The binder covered a surface of loops and strands on a RanBP1 domain containing protein, with a stretch of target helix at one edge. The binder itself was a helical minibinder of 68 residues that met this surface through its first and third helices.

Target sequence: MSISSESNEPLPEEFPPIAEVPNADTDEEELFANKAILFIFNREKNEWIDRGTGELKILKNPDTGYVRIIMRQNQTYVVRANHQIPYLGSLHVLDETNREFSWTAYDFTDTKEPENREMFAVRFSLPDIATAFKTAFEAGQAANKELMDN

Starting binder sequence: SRREREYEVTKFILESFLEDAKGNPEFEKAVKEALEKLEKAHETGSPVDYSKLVSKLEGEMVKKALGQ

Modelled complex:
């Protein structure tokens, strides 16, 4: 990491190594899956940037128990999000229709050593789908918190 | 220990937010207050929930993002 500060050691050990992005035949347990629109916030422009539309999944690794979010763009299957569900922080409701949430995370889509904690938002088509996402996210968050003992 | 690891990760996150806060005095102040709270809790062994420190700052980021 070229921008690490001595005063900011240690490294974020609670972030699992970047997992290989699985193709359609994953052995991870699927806790949630649905189409979603993903956004990432640009703080300099103070605006949400469309990150892609596609299948967002919450997956549990059967070997380690860690829970992550992965999102692949429709048609191209390019990964647009890949990170452990953070055990620090929470989901924030963005709108009164309860279809949109925001969270922050260190994302591993384009790097194995993220330097910035990104702010993501997701939009689902229906509130019931969004409720299922929230339930799975918070369960994954709790599960990941318990695993950090090591 | 788990508590020591939480402190280290929380501090790393809050310091990352401090870098993002340059140019935003209200958010910078909020991050500094969270860091002070974290350090005091660490020194005294207080059972402050570190996740809530992060969540509060995330909430401030959301409010700004929504123009509130």
């Amino acid at each position: 990491m070229s921008i690490s500060s001595e005063s900011n050691e240690p490294l974020p050990e609670e972030f699992p190594p970047i997992a290989e992005v699985p193709n359609a035949d994953t052995d991870e347990e699927e806790l949630f899956a649905n189409k979603a629109i993903l956004f990432i916030f640009n703080r300099e422009k103070n605006e949400w940037i469309d990150r892609g539309t596609g299948e967002l999944k919450i997956l549990k690794n059967p070997d380690t128990g860690y829970v992550r979010i992965i999102m692949r763009q429709n048609q191209t299957y390019v990964v647009r999000a890949n990170h452990q569900i953070p055990y620090l922080g929470s989901l924030h409701v963005l709108d009164e229709t309860n279809r949109e949430f925001s969270w922050t995370a260190y994302d591993f889509t384009d790097t194995k050593e993220p330097e910035n904690r990104e702010m993501f938002a997701v939009r689902f088509s229906l509130p019931d789908i969004a409720t299922a996402f929230k339930t799975a996210f918070e369960a994954g968050q709790a599960a990941n918190k318990e695993l950090m003992d090591n | 220990s788990r508590r020591e690891r939480e402190y280290e990760v929380t501090k790393f996150i809050l310091e990352s937010f401090l870098e993002d806060a340059k140019g935003n005095p209200e958010f910078e102040k909020a991050v500094k207050e969270a860091l002070e709270k974290l350090e005091k809790a660490h020194e005294t062994g207080s059972p402050v929930d570190y996740s809530k420190l992060v969540s509060k700052l995330e909430g401030e980021m959301v409010k700004k993002a929504l123009g509130q």

Binder helix 1 ran from the target's Lys145 and Asp149, past Leu88, Tyr106 and Arg117, to Arg43. Helix 3 followed the target loop from Leu88 to Leu94 and reached strand residues Thr104, Met119, Phe41 and Trp48.

All structures and outcomes here came from computational prediction, with nothing measured in an experiment. Each candidate was made from the best design so far, called the baseline, and compared with it.

## Candidate 1: V9E

With V9E in place, predicted binding was stronger than for the starting design. Val9, on binder helix 1, had rested against target Leu88. Glutamate instead lay against the neighbouring Tyr87 and hydrogen-bonded to it. A longer side chain with a polar tip probably suited this tyrosine, which offers both a ring and a hydroxyl. The change was carried forward.

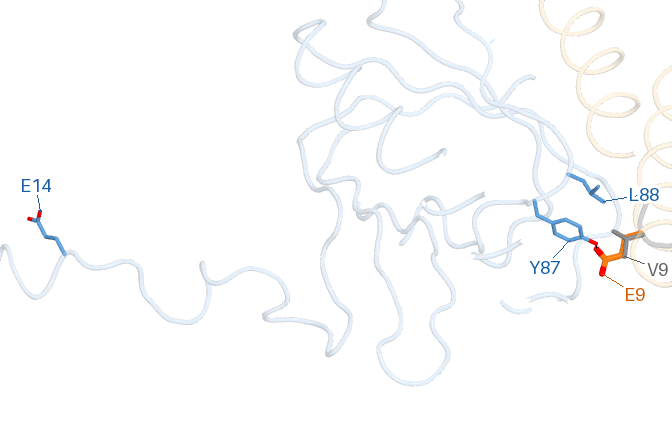
V9E, with the old side chain in gray, the new one in orange, and target Glu14, Tyr87 and Leu88 in blue. Dashes in these pictures mark polar contacts in a single prediction; the discussion ignores those that don't recur across predictions.

## Candidate 2: E9N

Variant E9N behaved in the model as a severely compromised binder. The grip of binder Glu9 on target Tyr87 disappeared, and the binder shifted, with Asn9 bonding to the backbone of target Asn46. Asparagine is shorter and uncharged, so polarity alone was apparently not enough here. Glu9 stayed.

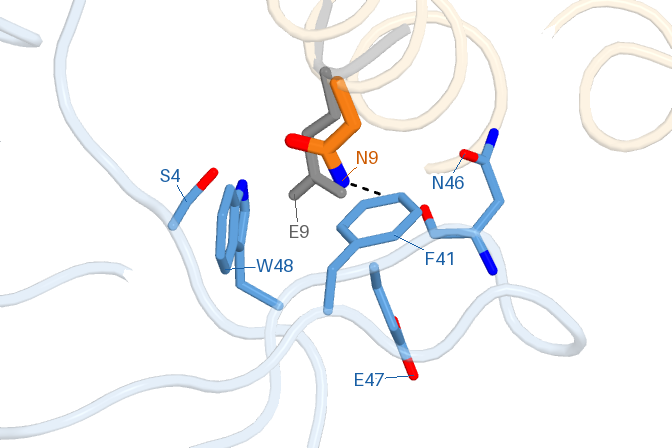
E9N near target Phe41, Asn46 and Trp48, with the old binder laid onto the new pose.

## Candidate 3: F12H/E58I

The pair F12H/E58I was predicted to hold the target far more weakly, and it was set aside. No reliable bound arrangement emerged, leaving only the old contacts to interpret. Binder Phe12 had leaned on target Tyr106. Glu58, on helix 3, had hydrogen-bonded to the target's His92 and Thr104 side chains and to the backbone at Ser90 and Thr104. An isoleucine side chain cannot make such bonds, a plausible cause, although His12 may have contributed.

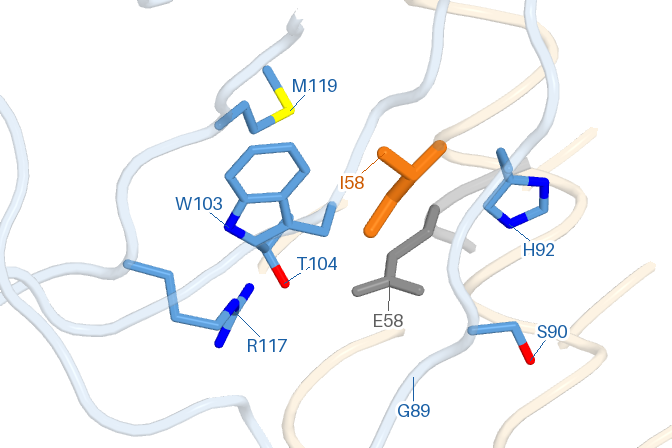
E58I among target Ser90, His92, Thr104 and Arg117.

## Candidate 4: S16A

When S16A was introduced into the baseline, computed binding was greatly weakened. The hydroxyl of Ser16, on binder helix 1, had bonded to the backbone of target Arg117, and with alanine the binder could not be placed with confidence. Alanine generally favors helices, so the loss of a small polar group at the interface seemed the likelier explanation. Serine was retained.

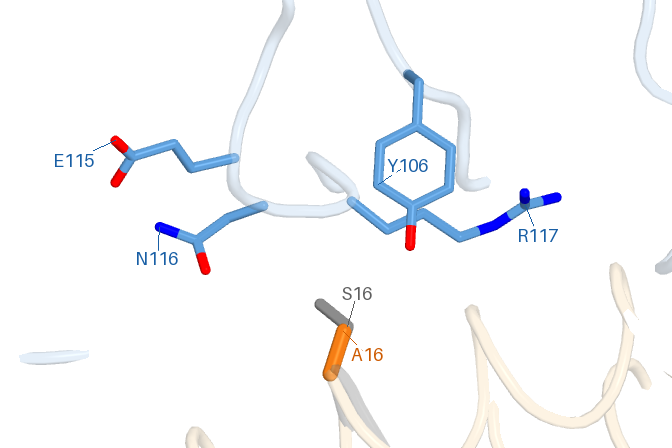
S16A laid onto the earlier pose, beside target Tyr106, Asn116 and Arg117.

## Candidate 5: D20Q

With D20Q applied, binding was expected to be sharply reduced. Asp20, further along binder helix 1, had formed a salt bridge with target Arg43. Glutamine removed the negative charge and lengthened the side chain, and either could have spoiled that pairing. The model settled on no convincing complex, and the change was dropped.

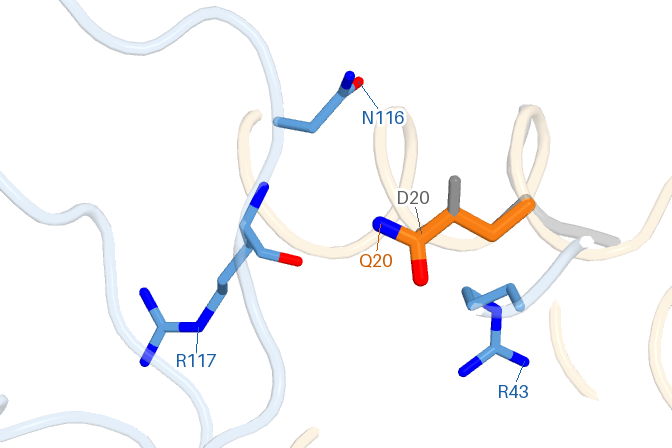
D20Q laid onto the earlier pose, near target Arg43, Asn116 and Arg117.

## Candidate 6: S16F/M61A

With S16F/M61A in place, modelled binding was weaker than for the baseline. Binder Phe16 lay against target Arg43 and Asn116, giving up serine's bond to the Arg117 backbone. On helix 3, Ala61 hardly reached target Met119, which methionine had covered. Binder Phe17 also came away from target Thr104 and Arg117, and binder Val62 from target His92, although binder Glu58 gained a salt bridge to target Arg117.

Adding bulk to one helix while trimming the other may have disturbed how both sat. Neither change could be blamed alone, and neither was kept.

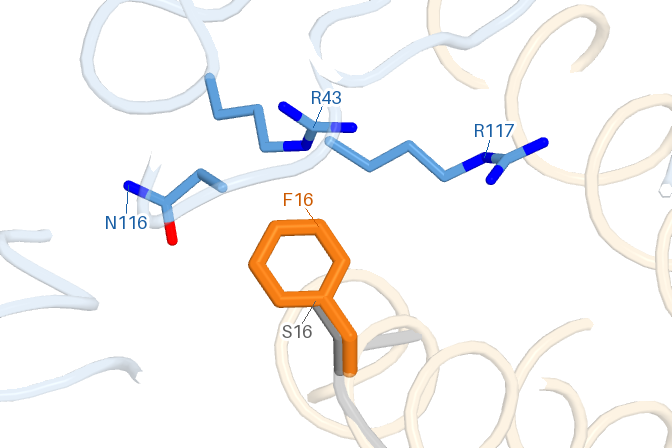
S16F beside target Arg43, Asn116 and Arg117, with the old binder laid onto the new pose.

## Candidate 7: S51A/E58L

Variant S51A/E58L was predicted to be a much poorer binder, with no dependable position on the target. Both changes removed polar groups from helix 3. Binder Ser51 had touched target Leu88 and bonded to the Gly89 backbone, while binder Glu58 had linked target Ser90, His92 and Thor104. Nonpolar replacements presumably left these partners unsatisfied, though the share of each was unknown. The baseline stood.

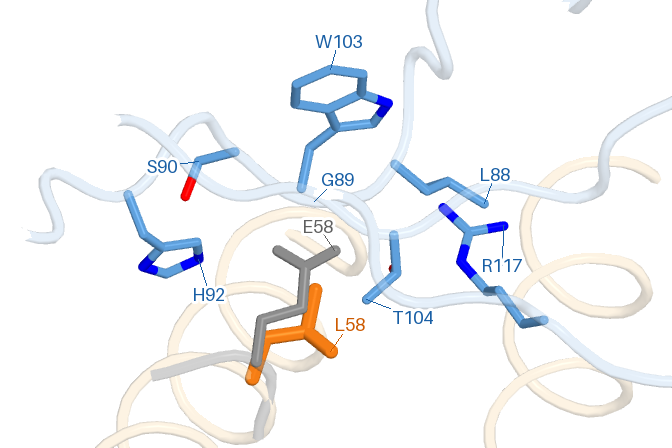
E58L laid onto the earlier pose, among target Gly89, Ser90, His92 and Thr104.

## Candidate 8: E6N

When E6N was introduced, predicted binding was left essentially unchanged. Glu6, early in binder helix 1, had rested on target Tyr87 and formed a salt bridge with Lys145. Asparagine exchanged these contacts for a hydrogen bond to Tyr87. The new bond may have compensated, or the salt bridge may have been worth little, as is common near an interface's edge. The change was not adopted.

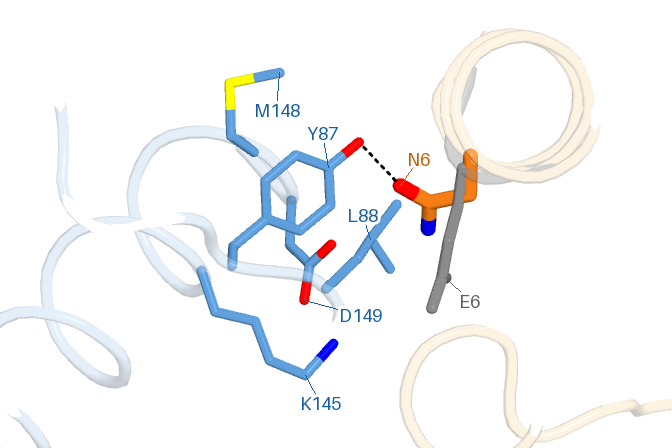
E6N near target Tyr87, Lys145 and Asp149.

## Candidate 9: R2Q/E58V

Had R2Q/E58V been adopted, the target would have been held far more weakly, according to the prediction. Binder Arg2 lost the charge that had paired with target Asp149, and the short, nonpolar Val58 could not reproduce glutamate's bonds to target Ser90, His92 and Thor104. No trustworthy pose remained. Suspicion fell on position 58, shared with candidates 3 and 7, but again it had not been changed alone.

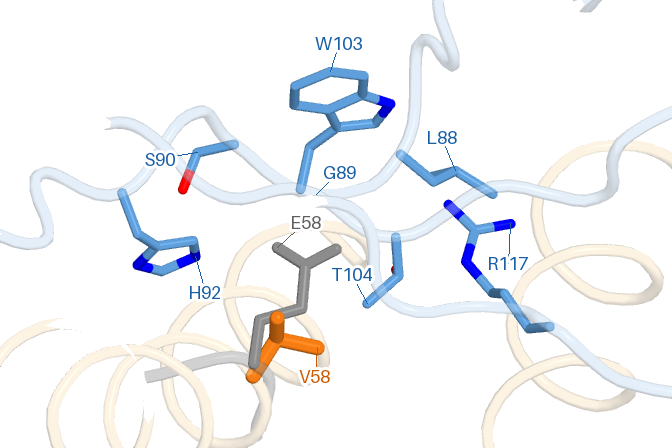
E58V laid onto the earlier pose, facing target Ser90, His92 and Thor104.

## Candidate 10: E6Q/E9K

With E6Q/E9K applied, computed binding was reduced. Binder Gln6 bonded to target Asp149 in place of the old salt bridge to Lys145. Binder Lys9 only grazed target Tyr87, Leu88 and Met148, without glutamate's hydrogen bond. Further along the helix, Ser16 lost its bond to target Arg117, and binder Phe17 lifted off target Thr104 and Arg117.

Lysine has length but cannot accept a hydrogen bond at its charged tip, which fitted the idea that position 9 benefited from both. Gln6 could also have mattered, and both changes were discarded.

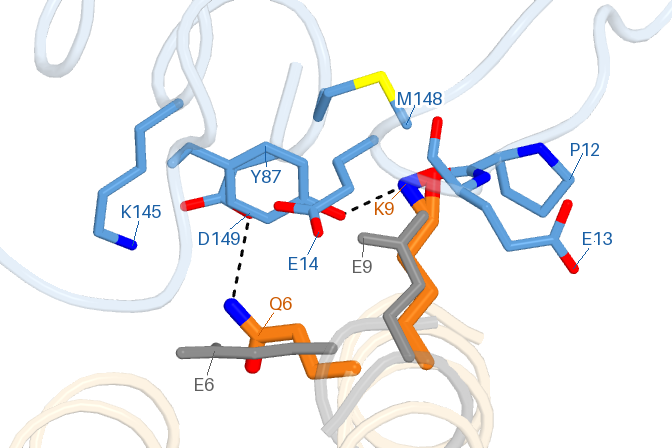
E6Q/E9K near target Glu14, Tyr87, Lys145, Met148 and Asp149.

## Candidate 11: R2L

With R2L in place, predicted binding was about the same as for the baseline. At the start of binder helix 1, leucine gave up arginine's salt bridge with target Asp149 but still touched that residue and also reached Met148. Nonpolar contact with the methionine may have offset the lost charge pair. Arg2 stayed in the baseline.

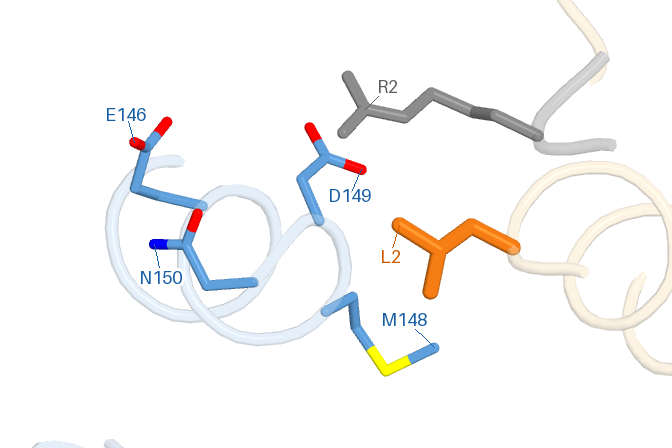
R2L beside target Met148 and Asp149.

## Candidate 12: I13W

Variant I13W was modelled as a greatly impaired binder. Ile13, in the middle of binder helix 1, had nestled among target Leu88, Tyr106 and Arg117. Tryptophan kept those neighbours and added Pro86 and Ala105, but the surroundings rearranged. Target Thr104 lost its contact with binder Phe17 and its backbone bond to binder Glu58. Binder Ser16 switched from the backbone of target Arg117 to its side chain, which also gained a salt bridge with binder Asp20.

The large ring probably acted as a wedge, gaining local contact at the expense of the fit around it. Isoleucine was kept.

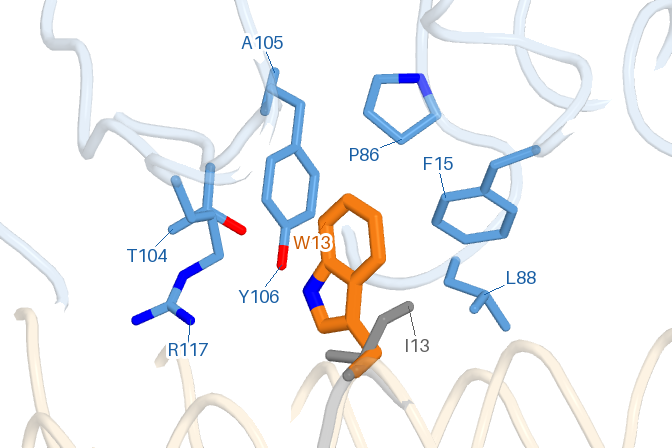
I13W among target Pro86, Leu88, Tyr106 and Arg117, with the old binder laid onto the new pose.

## Candidate 13: E8R/S55T

The pair E8R/S55T was predicted to hold the target more tightly. On binder helix 3, Ser55 had touched target Gly89 and bonded to the Ser90 side chain. Threonine kept that bond, settled against Ser90 and bonded to its backbone too. Its extra methyl group may have helped orient the hydroxyl toward the loop.

Binder position 8 made no lasting target contact before or after, but reversing its charge could have acted indirectly, so threonine could not take sole credit. Binder Arg2 also came close to the similarly charged target Lys145. Both changes joined V9E in the new baseline.

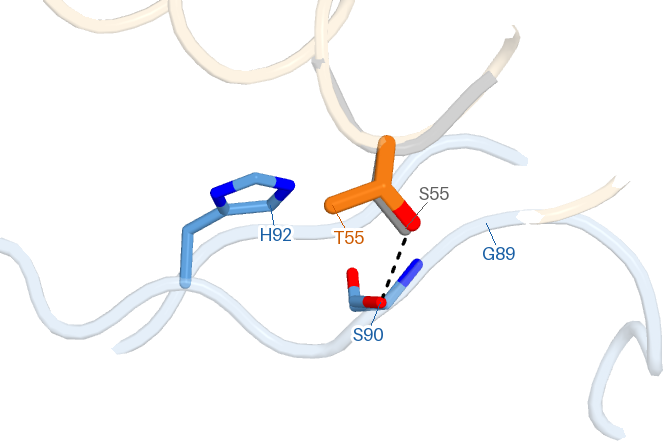
S55T beside target Gly89, Ser90 and His92.

## Candidate 14: D20T

When D20T was introduced into this baseline, modelled binding fell steeply, and the binder's placement became uncertain. Binder Asp20 had been resting against target Arg43, here without a defined salt bridge. Because both the longer glutamine and the compact threonine fared badly, a negative charge near that arginine probably mattered more than size alone. Asp20 remained.

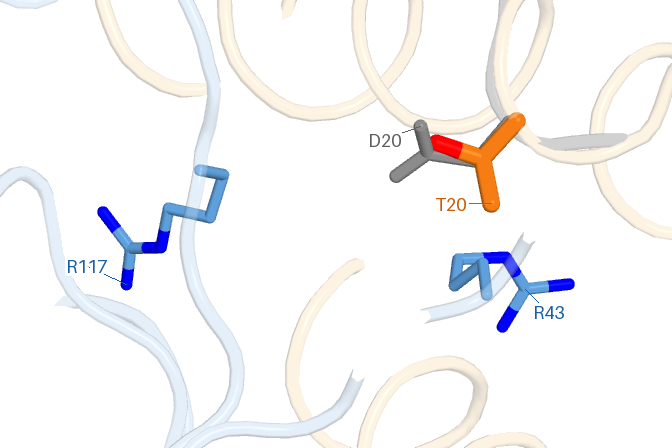
D20T laid onto the earlier pose, near target Arg43 and Arg117.

## Candidate 15: K56I/G59A

With K56I/G59A applied, binding was expected to be roughly maintained. On binder helix 3, neither residue at position 56 engaged the target consistently, and Ala59, like glycine, only brushed target His92. Elsewhere, binder Glu58, Met61 and Val62 gained contacts with target Arg117, Phe41 and Met119, respectively. Target Tyr106 lost its bond to the backbone of binder Phe12 and its contact with binder Ile13.

The bond from binder Ser16 to the target Arg117 backbone also vanished, so its loss alone could not readily explain candidate 4. Gains and losses seemed to cancel, and the pair was not kept.

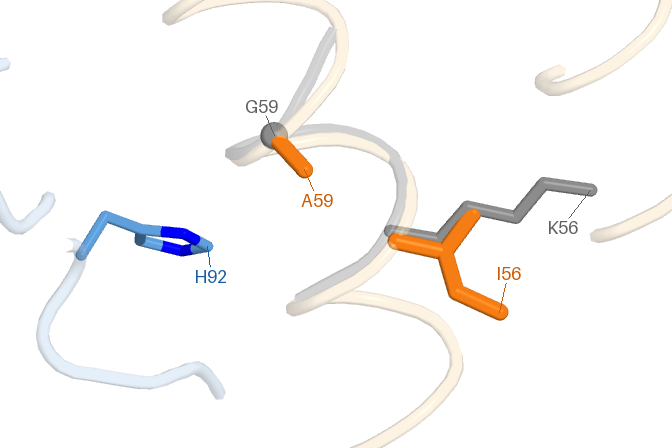
K56I/G59A shown with target His92.

## Candidate 16: E6K/E58R

With E6K/E58R in place, predicted binding was far weaker than for the baseline, and no credible docking was found. Binder Lys6 put a positive charge where glutamate had paired with target Lys145. Binder Arg58 put a bulky hydrogen-bond donor where an acceptor had engaged target Ser90, His92 and Thor104. Either reversal could have hurt, though the result matched every other candidate lacking Glu58. Both were rejected.

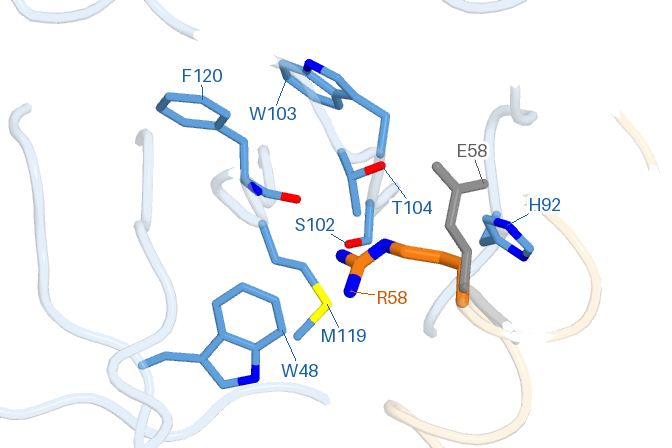
E58R laid onto the earlier pose, among target His92, Ser102, Thr104 and Met119.

## Candidate 17: E6Y/S51T

Variant E6Y/S51T behaved in the prediction as roughly equivalent to the baseline. Binder Tyr6 replaced the salt bridge with hydrogen bonds to target Lys145 and Asp149, and lay against Leu88 as well as Tyr87. Binder Thr51 bonded to the backbone of target Tyr87, whereas serine had touched Leu88 and bonded to Gly89. Both positions apparently found comparable alternatives, though opposing effects could not be excluded. Neither change was carried forward.

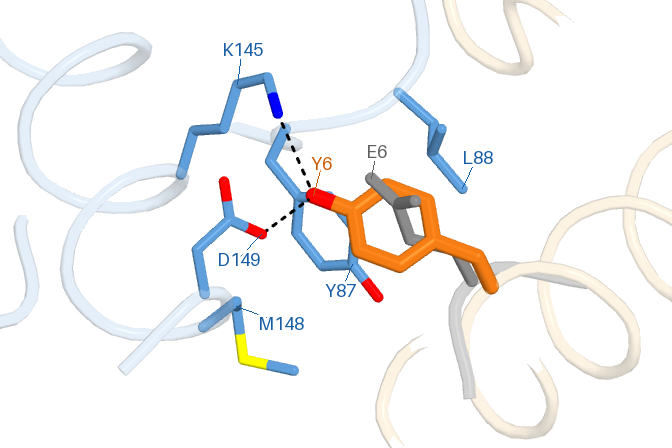
E6Y near target Tyr87, Leu88, Lys145 and Asp149.

## What the target favored

The best design was candidate 13, which carried E8R/V9E/S55T and was predicted to bind far better than the starting design, with a confidently modelled interface.

Final binder sequence: SRREREYRETKFILESFLEDAKGNPEFEKAVKEALEKLEKAHETGSPVDYSKLVTKLEGEMVKKALGQ

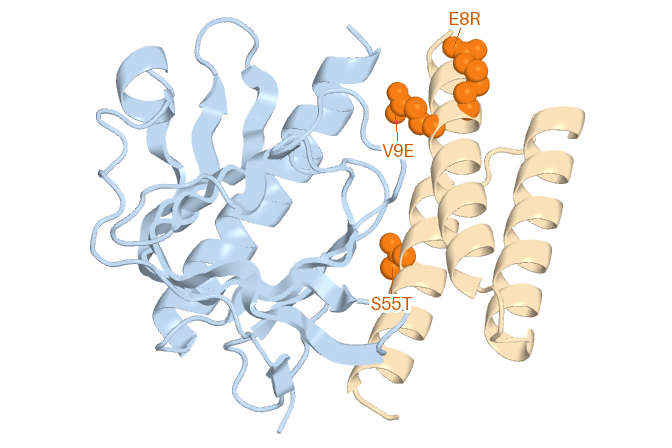
The final complex, with the target in pale blue, the binder in pale orange and the E8R/V9E/S55T side chains as orange spheres.

On binder helix 1, the predictions favored glutamate at position 9, long enough to lie against target Tyr87 and accept a hydrogen bond. They also favored a small hydroxyl side chain at 16, beside target Arg117, and aspartate at 20, beside target Arg43. Binder Phe12, Ile13 and Phe17 supplied nonpolar packing across target Leu88, Thr104, Tyr106 and Arg117, with moderate size preferred at 13.

On helix 3, they favored polar partners for the target's loop and adjoining strand: Glu58 facing target Ser90, His92 and Thor104, and hydroxyls at binder positions 51 and 55. Thr55 was tested only alongside Arg8, and the case for Glu58 rested on consistently poor paired changes. Binder Met61, Val62 and Ala65 completed the nonpolar contact, while positions 2 and 6 at the edge, and the little-engaged 56 and 59, tolerated some substitution.

The predictions argued against nonpolar or positive residues at binder position 58, neutral replacements at 20, asparagine and probably lysine at 9, removal of the hydroxyl at 16, and tryptophan at 13. Extra contact brought no computed benefit when it disturbed the neighbouring hydrogen bonds and packing.